Scientist: The target is a DUF2815 domain-containing protein from Cyanophyceae: MAKDIFRTPLAEVRWAHLITPRHQLDKSKPKAWTCDLLLPNNNEQAQSFLLAMEDQFIALHGSRKRRAEKGFPWKPDKEKPSELTAVRFKVPQFQRRDGSLSEGPRIVDAKKQPWEGAAIGNGSKVVVAFDIYDWDGENGCGMTFQPRAVQVVEFVPYEQVDPTDSFEEQEGYTAAGGWDVDDDEEAAF

The starting minibinder is: DRYDRHLREFARRFYPEYMEAAARGEGLPDLNAMIDAMLDMMGEDDDDLKQRLYNRARNDPDFFR

Here is the predicted structure of the unmutated complex.
């Protein structure tokens, strides 16, 4: 059965775990692919998107059901609450009966070519295609945005802090030649 | 139970291969993992709810029908 697929505006992404699913803090929870999109509060396209998602809530649950405290997958940004709304996307990983693992969202570049596996760093600009999982729990109803595809339009590489960046090259042992005193040969850390 | 309905809907929408296996009378897929995924998508942290769903699904051979 076909599902309705929604698309975000182009937005800055933060905390993207869209290639390798991340461990969650609660270790009883499955690994999940996640990201946050940062929607500016003063941007008309971004605010129209959030209003459309509120309309989807009403379409899915009706106007009389109580929304759970976490019933919207968005909230004011923790760091810049007056400027930004953070929208969370999440899909858990699970193991199929045959032992295989479920797949995350399909990732493409601006020309819709397959993404080549580089981690997507904070500050990248993306569009997320997603569906809505509607739920109605004991403490109210809500929605979760499940990412199905991501288009990376502007790429900022994931910045991994290399603790050796502060080290100076020195004379001494290298794997290539024992005690080698020369310049830019690399040694294992 | 509203969570029984949600779990069946979750399976139908996202994991139709589990529904096909159940319809053929084959062993259920990793049902606890599906329950974990559903509760995570709902933001539910209640351990007693989780145990009730594990027990309900294990003890009902028609759960996915």
């Amino acid at each position: 059965m076909a599902k309705d697929i929604f698309r975000t505006p182009l937005a800055e992404v933060r905390w993207a775990h869209l290639i390798t699913p991340r461990h969650q803090l609660d270790k009883s929870k499955p690994k999940a692919w996640t990201c946050d999109l940062l929607l500016p509060n003063n941007n008309e396209q971004a605010q129209s998107f959030l209003l459309a998602m509120e309309d989807q809530f009403i379409a899915l649950h009706g106007s009389r059901k109580r929304r759970a405290e976490k019933g919207f997958p968005w909230k004011p940004d923790k760091e810049k609450p007056s400027e930004l709304t953070a929208v969370r996307f999440k899909v858990p990983q699970f193991q199929r009966r045959d032992g295989s693992l479920s797949e995350g969202p399909r990732i493409v570049d601006a020309k819709k070519q397959p993404w080549e596996g580089a981690a997507i760093g904070n500050g990248s600009k993306v569009v997320v295609a997603f569906d809505i999982y509607d739920w109605d729990g004991e403490n109210g109803c809500g929605m979760t945005f499940q990412p199905r595809a991501v288009q990376v339009v502007e790429f900022v590489p994931y910045e991994q802090v290399d603790p050796t960046d502060s080290f100076e090259e020195q004379e001494g042992y290298t794997a290539a030649g024992g005690w080698d005193v020369d310049d830019d040969e690399e040694a294992a850390f | 139970d509203r969570y029984d309905r949600h779990l069946r809907e979750f399976a139908r929408r996202f994991y139709p291969e589990y529904m096909e296996a159940a319809a053929r009378g084959e062993g259920l897929p990793d049902l606890n993992a599906m329950i974990d995924a559903m509760l995570d998508m709902m933001g539910e942290d209640d351990d007693d709810l989780k145990q009730r769903l594990y027990n309900r699904a294990r003890n009902d051979p028609d759960f996915f029908r």

What is the site like?

Colleague: The target's strands present P92, Y133 and W135 among charged residues such as K90 and D134, flanked by loops carrying K29, F94, R97 and E138. All structures and binding effects here are a model's predictions, not measurements.

Scientist: Could H to E at position 6, E to D at 17 and Y to D at 18 together loosen the binder's grip?

Colleague: No, the predicted grip tightens, making this the current lead. In helix 1, E6 keeps histidine's contacts with target W135 and D136. In helix 2, D17 loses a salt bridge to target R96, while D18 trades tyrosine's contacts with target F94, Q95 and R96 for packing and a backbone hydrogen bond at R97. No single mutation can be credited.

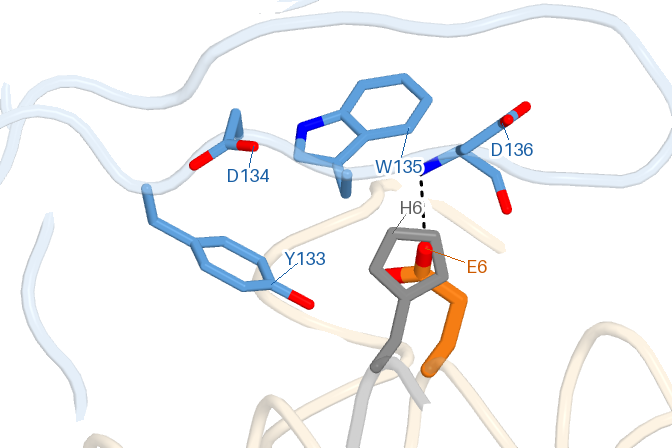
H to E at position 6 near target W135 and D136, with the old side chain gray, the new orange and target residues blue. The close-ups each come from a single predicted structure, whose polar contacts are dashed; the discussion ignores those that don't recur across predictions.

Scientist: Suppose we add Y to H at position 3. Would binding weaken?

Colleague: Yes, it is predicted to weaken. This helix 1 residue still lies against target G137 and E138, but the shorter histidine apparently cannot reach E138's backbone to hydrogen-bond.

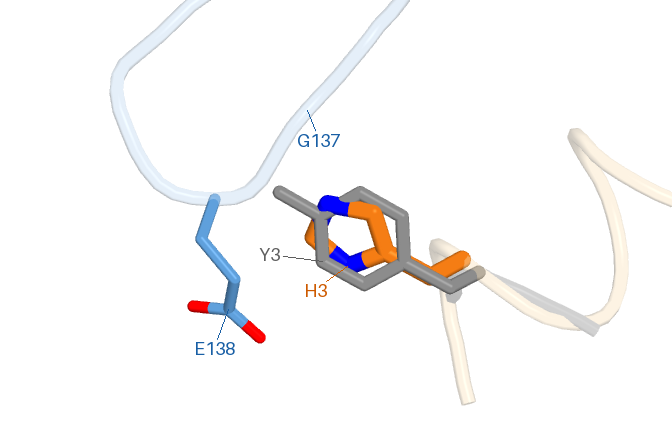
Y to H at position 3, with target G137 and E138.

Scientist: Is R to I at position 2 likely to hurt?

Colleague: No, it should help, and it joins the lead. Packing at the start of helix 1 shifts from target G137 and E138 to D136 and G137. A compact hydrophobic side chain may fit there better than flexible arginine.

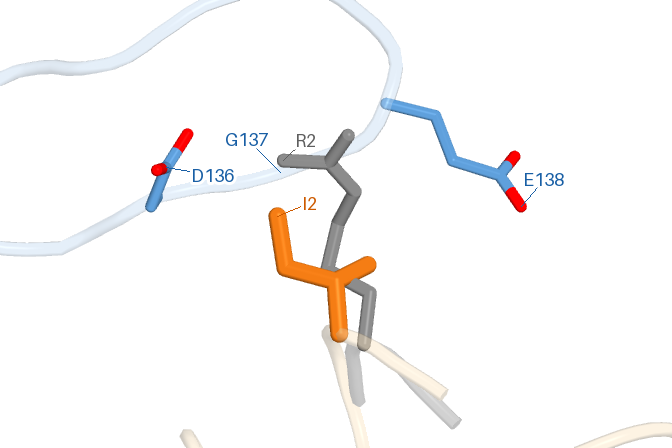
R to I at position 2, with target D136, G137 and E138.

Scientist: Does M to Y at position 41 match, exceed or fall short of the current lead?

Colleague: It falls far short in the prediction. This helix 3 methionine nestles among target K90, P92, Y133, T144 and Q146. Tyrosine hydrogen-bonds to Q146 but loses K90, and its rigid ring probably fits poorly.

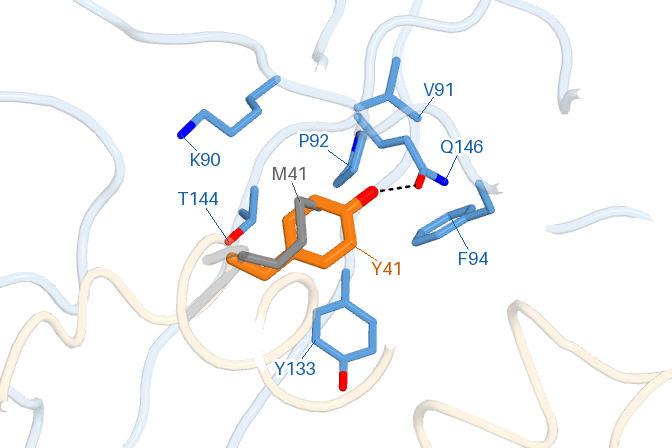
M to Y at position 41, with target P92, Y133, T144 and Q146.

Scientist: Could R to Y at position 13, K to L at 50 and R to N at 52 cost some grip?

Colleague: Yes, the modelled grip loosens greatly. In helix 1, Y13 gives up arginine's contacts with target I132 and Y133 for hydrogen bonds to D131 and R148. Helix 4 loses its hydrogen bond to target S28 and salt bridge to E138. Any of these mutations could be responsible.

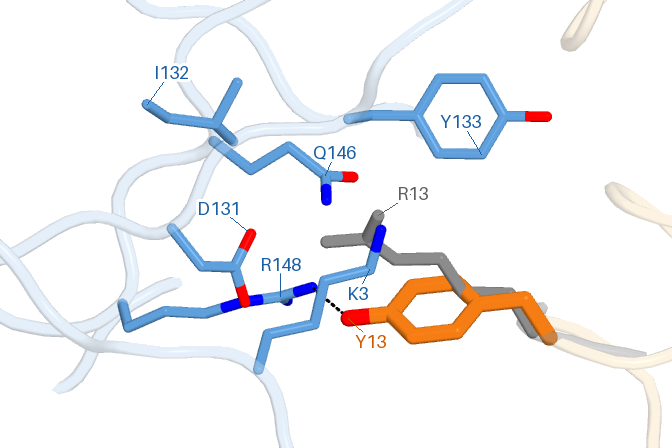
R to Y at position 13, with target D131, Y133 and R148.

Scientist: With E to D at position 6, D to K at 36 and D to N at 40, would it bind more poorly?

Colleague: Yes, much more poorly by prediction, with no reliable bound arrangement to inspect. In the lead's helix 3, D36 touches target S28 and D40 pairs with target K29 and K90. Losing negative charge near those lysines may hurt, but so may shortening binder E6.

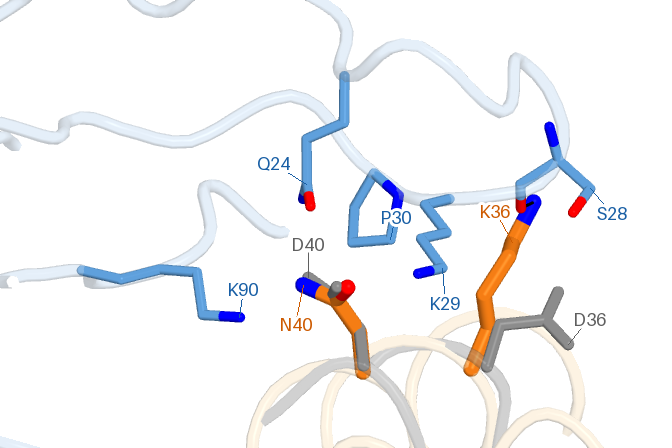
D to N at position 40 and D to K at 36, with target S28, K29 and K90.

Scientist: Would E to K at position 6 harm the interaction?

Colleague: Yes, it likely does. Lysine keeps the hydrogen bond to target D136's backbone but leaves W135, and binder I2 loses target G137. The longer, positive side chain may unsettle this end of helix 1.

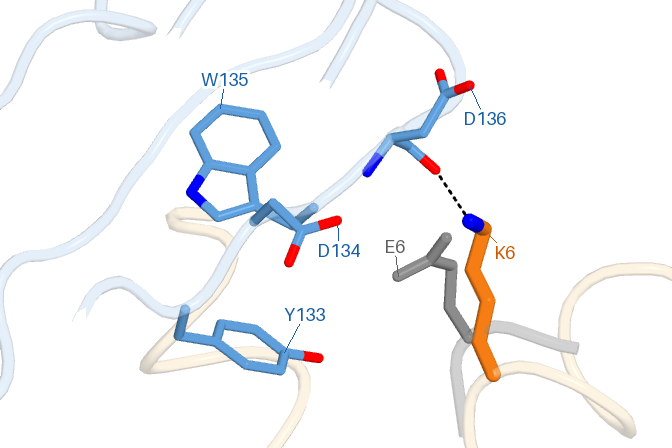
E to K at position 6, with target W135 and D136.

Scientist: How does E to R at position 9 compare with the current lead?

Colleague: It exceeds it in predicted binding and is carried forward. The helix 1 glutamate has no lasting target contact. Arginine forms a salt bridge with target D134 and hydrogen-bonds to its backbone, so complementary charge probably helps.

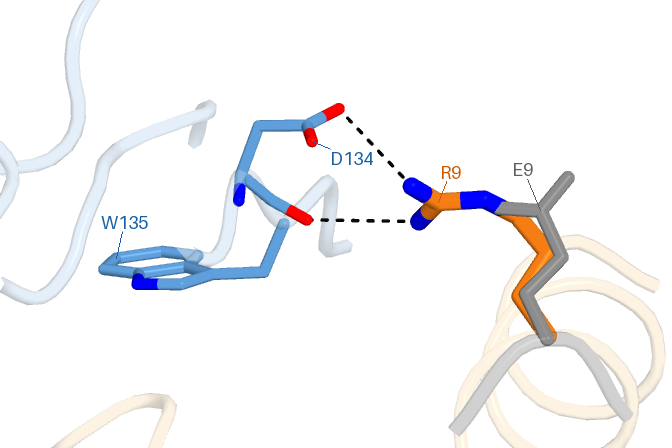
E to R at position 9, with target D134 and W135.

Scientist: Could G to P at position 43 loosen the hold?

Colleague: Yes, the computed hold loosens. This loop glycine only grazes target K70, whereas proline rests against K70 and W135. However, binder D45, K50 and R52 lose their polar contacts, perhaps because proline constrains the loop.

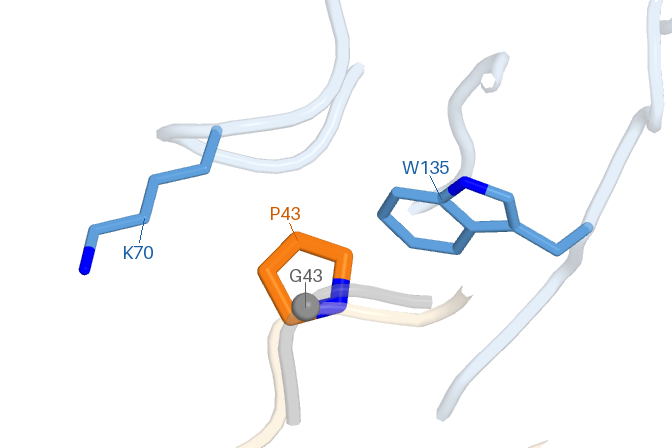
G to P at position 43, with target K70 and W135.

Scientist: Suppose M to E at position 38 were present. Would the binder be poorer?

Colleague: Yes, far poorer in the model. Either residue in this helix 3 position only brushes target Y133, so direct contacts explain little. Methionine may support the binder's core, where a charge would be costly.

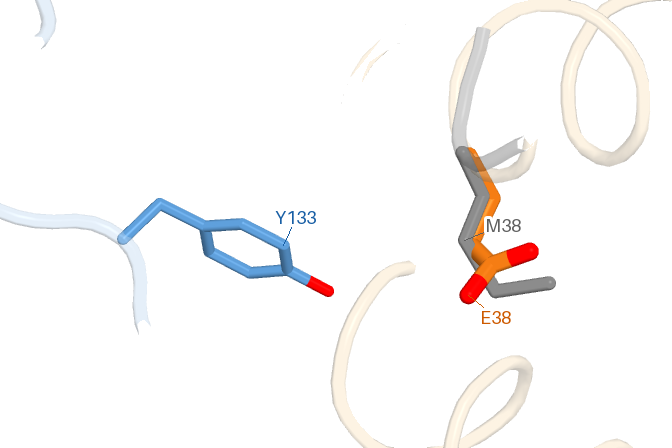
M to E at position 38, with target Y133.

Scientist: Is F to L at position 10 likely to do damage?

Colleague: Yes, the predicted damage is large. Leucine still meets target Y133 from helix 1, but binder F14 loses target Y133 and Q146, and binder E6 loses target W135. The aromatic ring may keep its neighbours seated.

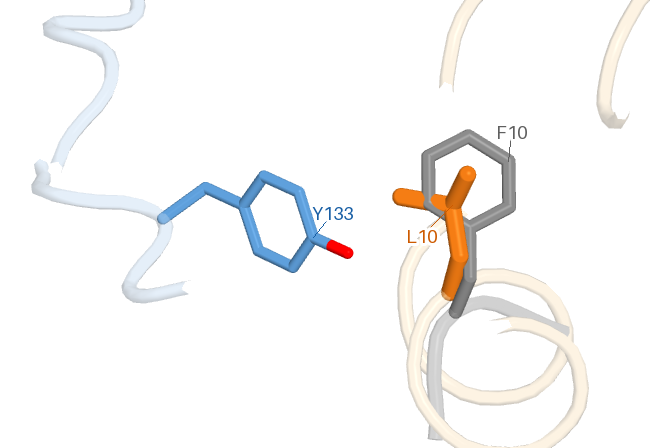
F to L at position 10, with target Y133.

Scientist: Where does E to F at position 6 stand against the lead?

Colleague: Far below it in predicted binding. Phenylalanine touches target D136 but not W135, and binder I2 loses target D136 and G137. A bulky nonpolar ring seems ill suited to this polar strand edge.

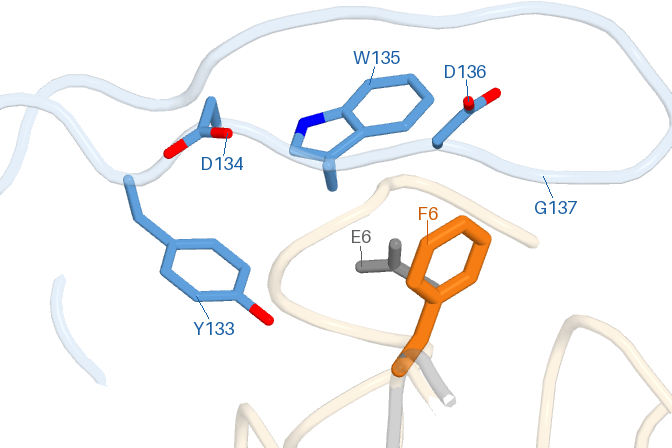
E to F at position 6, with target W135, D136 and G137.

Scientist: Could E to N at position 6 cost any grip?

Colleague: No, the predicted grip stays about the same, and the lead keeps E6. Asparagine gives up packing on target W135 and D136 but hydrogen-bonds to D136's backbone. Neither negative charge nor W135 contact seems essential here.

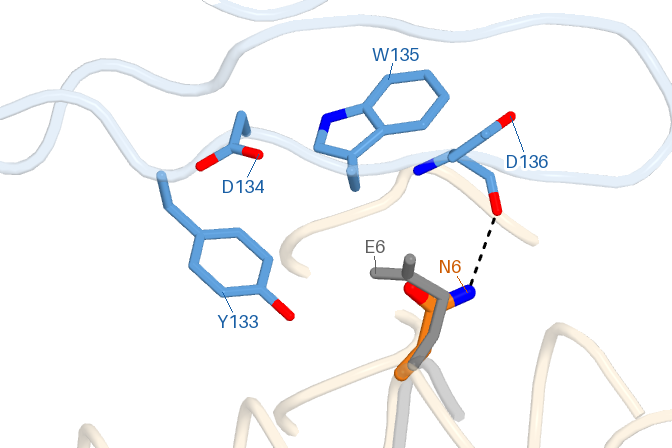
E to N at position 6, with target W135 and D136.

Scientist: Would N to D at position 32 make a weaker binder?

Colleague: No, a stronger one by prediction, and it becomes the current lead. Neither residue, in helix 3, holds a target contact, so the cause is unclear. Elsewhere, binder F14 gains a backbone hydrogen bond to target R96, and binder A37 meets target P92. Binder D45, K50 and R52 lose their polar contacts, so that loss alone probably doesn't explain the proline result.

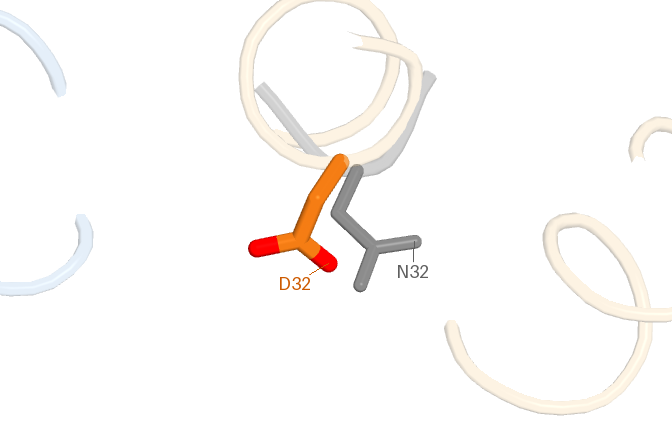
N to D at position 32, with no target residue close enough to draw.

Scientist: Are G to A at position 27, D to L at 40 and G to D at 43 likely to hurt together?

Colleague: No, the interaction probably stays about the same, and they are not kept. Loop residue 27 skims target R97 either way. L40 loses the salt bridges to target K29 and K90 but packs against Q24 and P92. D43 now pairs with K90, possibly compensating.

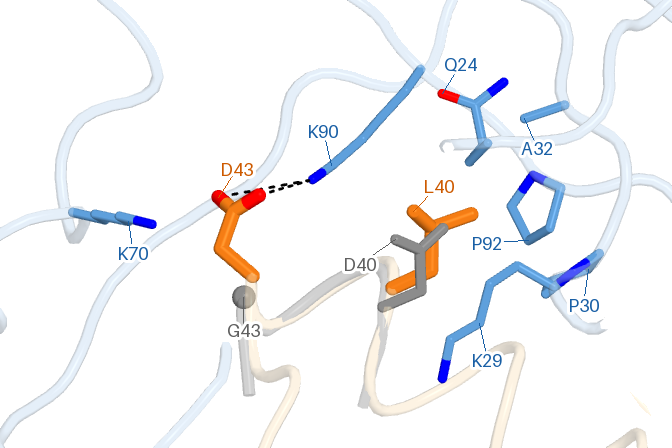
D to L at position 40 and G to D at 43, with target K29, K70, K90 and P92.

Scientist: Which design is best overall?

Colleague: The lead carrying I2, E6, R9, D17, D18 and D32, with a confidently modelled interface and far better predicted binding than the start: DIYDRELRRFARRFYPDDMEAAARGEGLPDLDAMIDAMLDMMGEDDDDLKQRLYNRARNDPDFFR

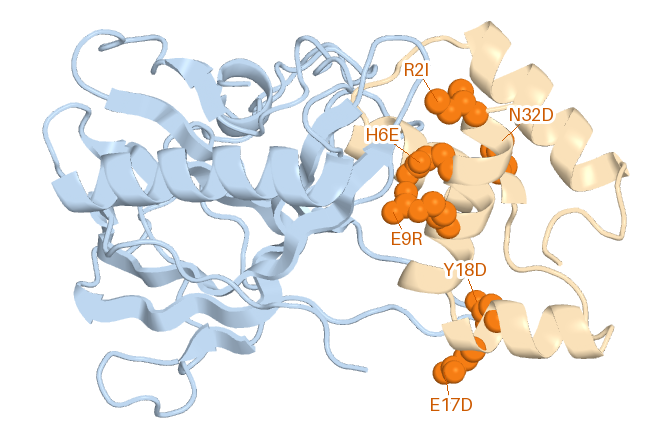
The final complex, target pale blue and binder pale orange, with side chains that differ from the start as orange spheres.

Scientist: What does this target want from a binder?

Colleague: The predictions favor a hydrophobic centre, with binder F10, F14 and flexible M41 around target Y133, and M38 supporting them. Along the target's D134 to E138 stretch, they favor isoleucine at binder position 2, tyrosine at 3, a modest polar residue such as glutamate or asparagine at 6, and arginine at 9. Aspartate at 32 helps for unclear reasons. Binder R13, D18 and an acid near target K90 add polar contacts, though none is tested alone.

The predictions disfavor smaller side chains at 3 or 10, lysine or phenylalanine at 6, glutamate at 38, tyrosine at 41 and proline at 43.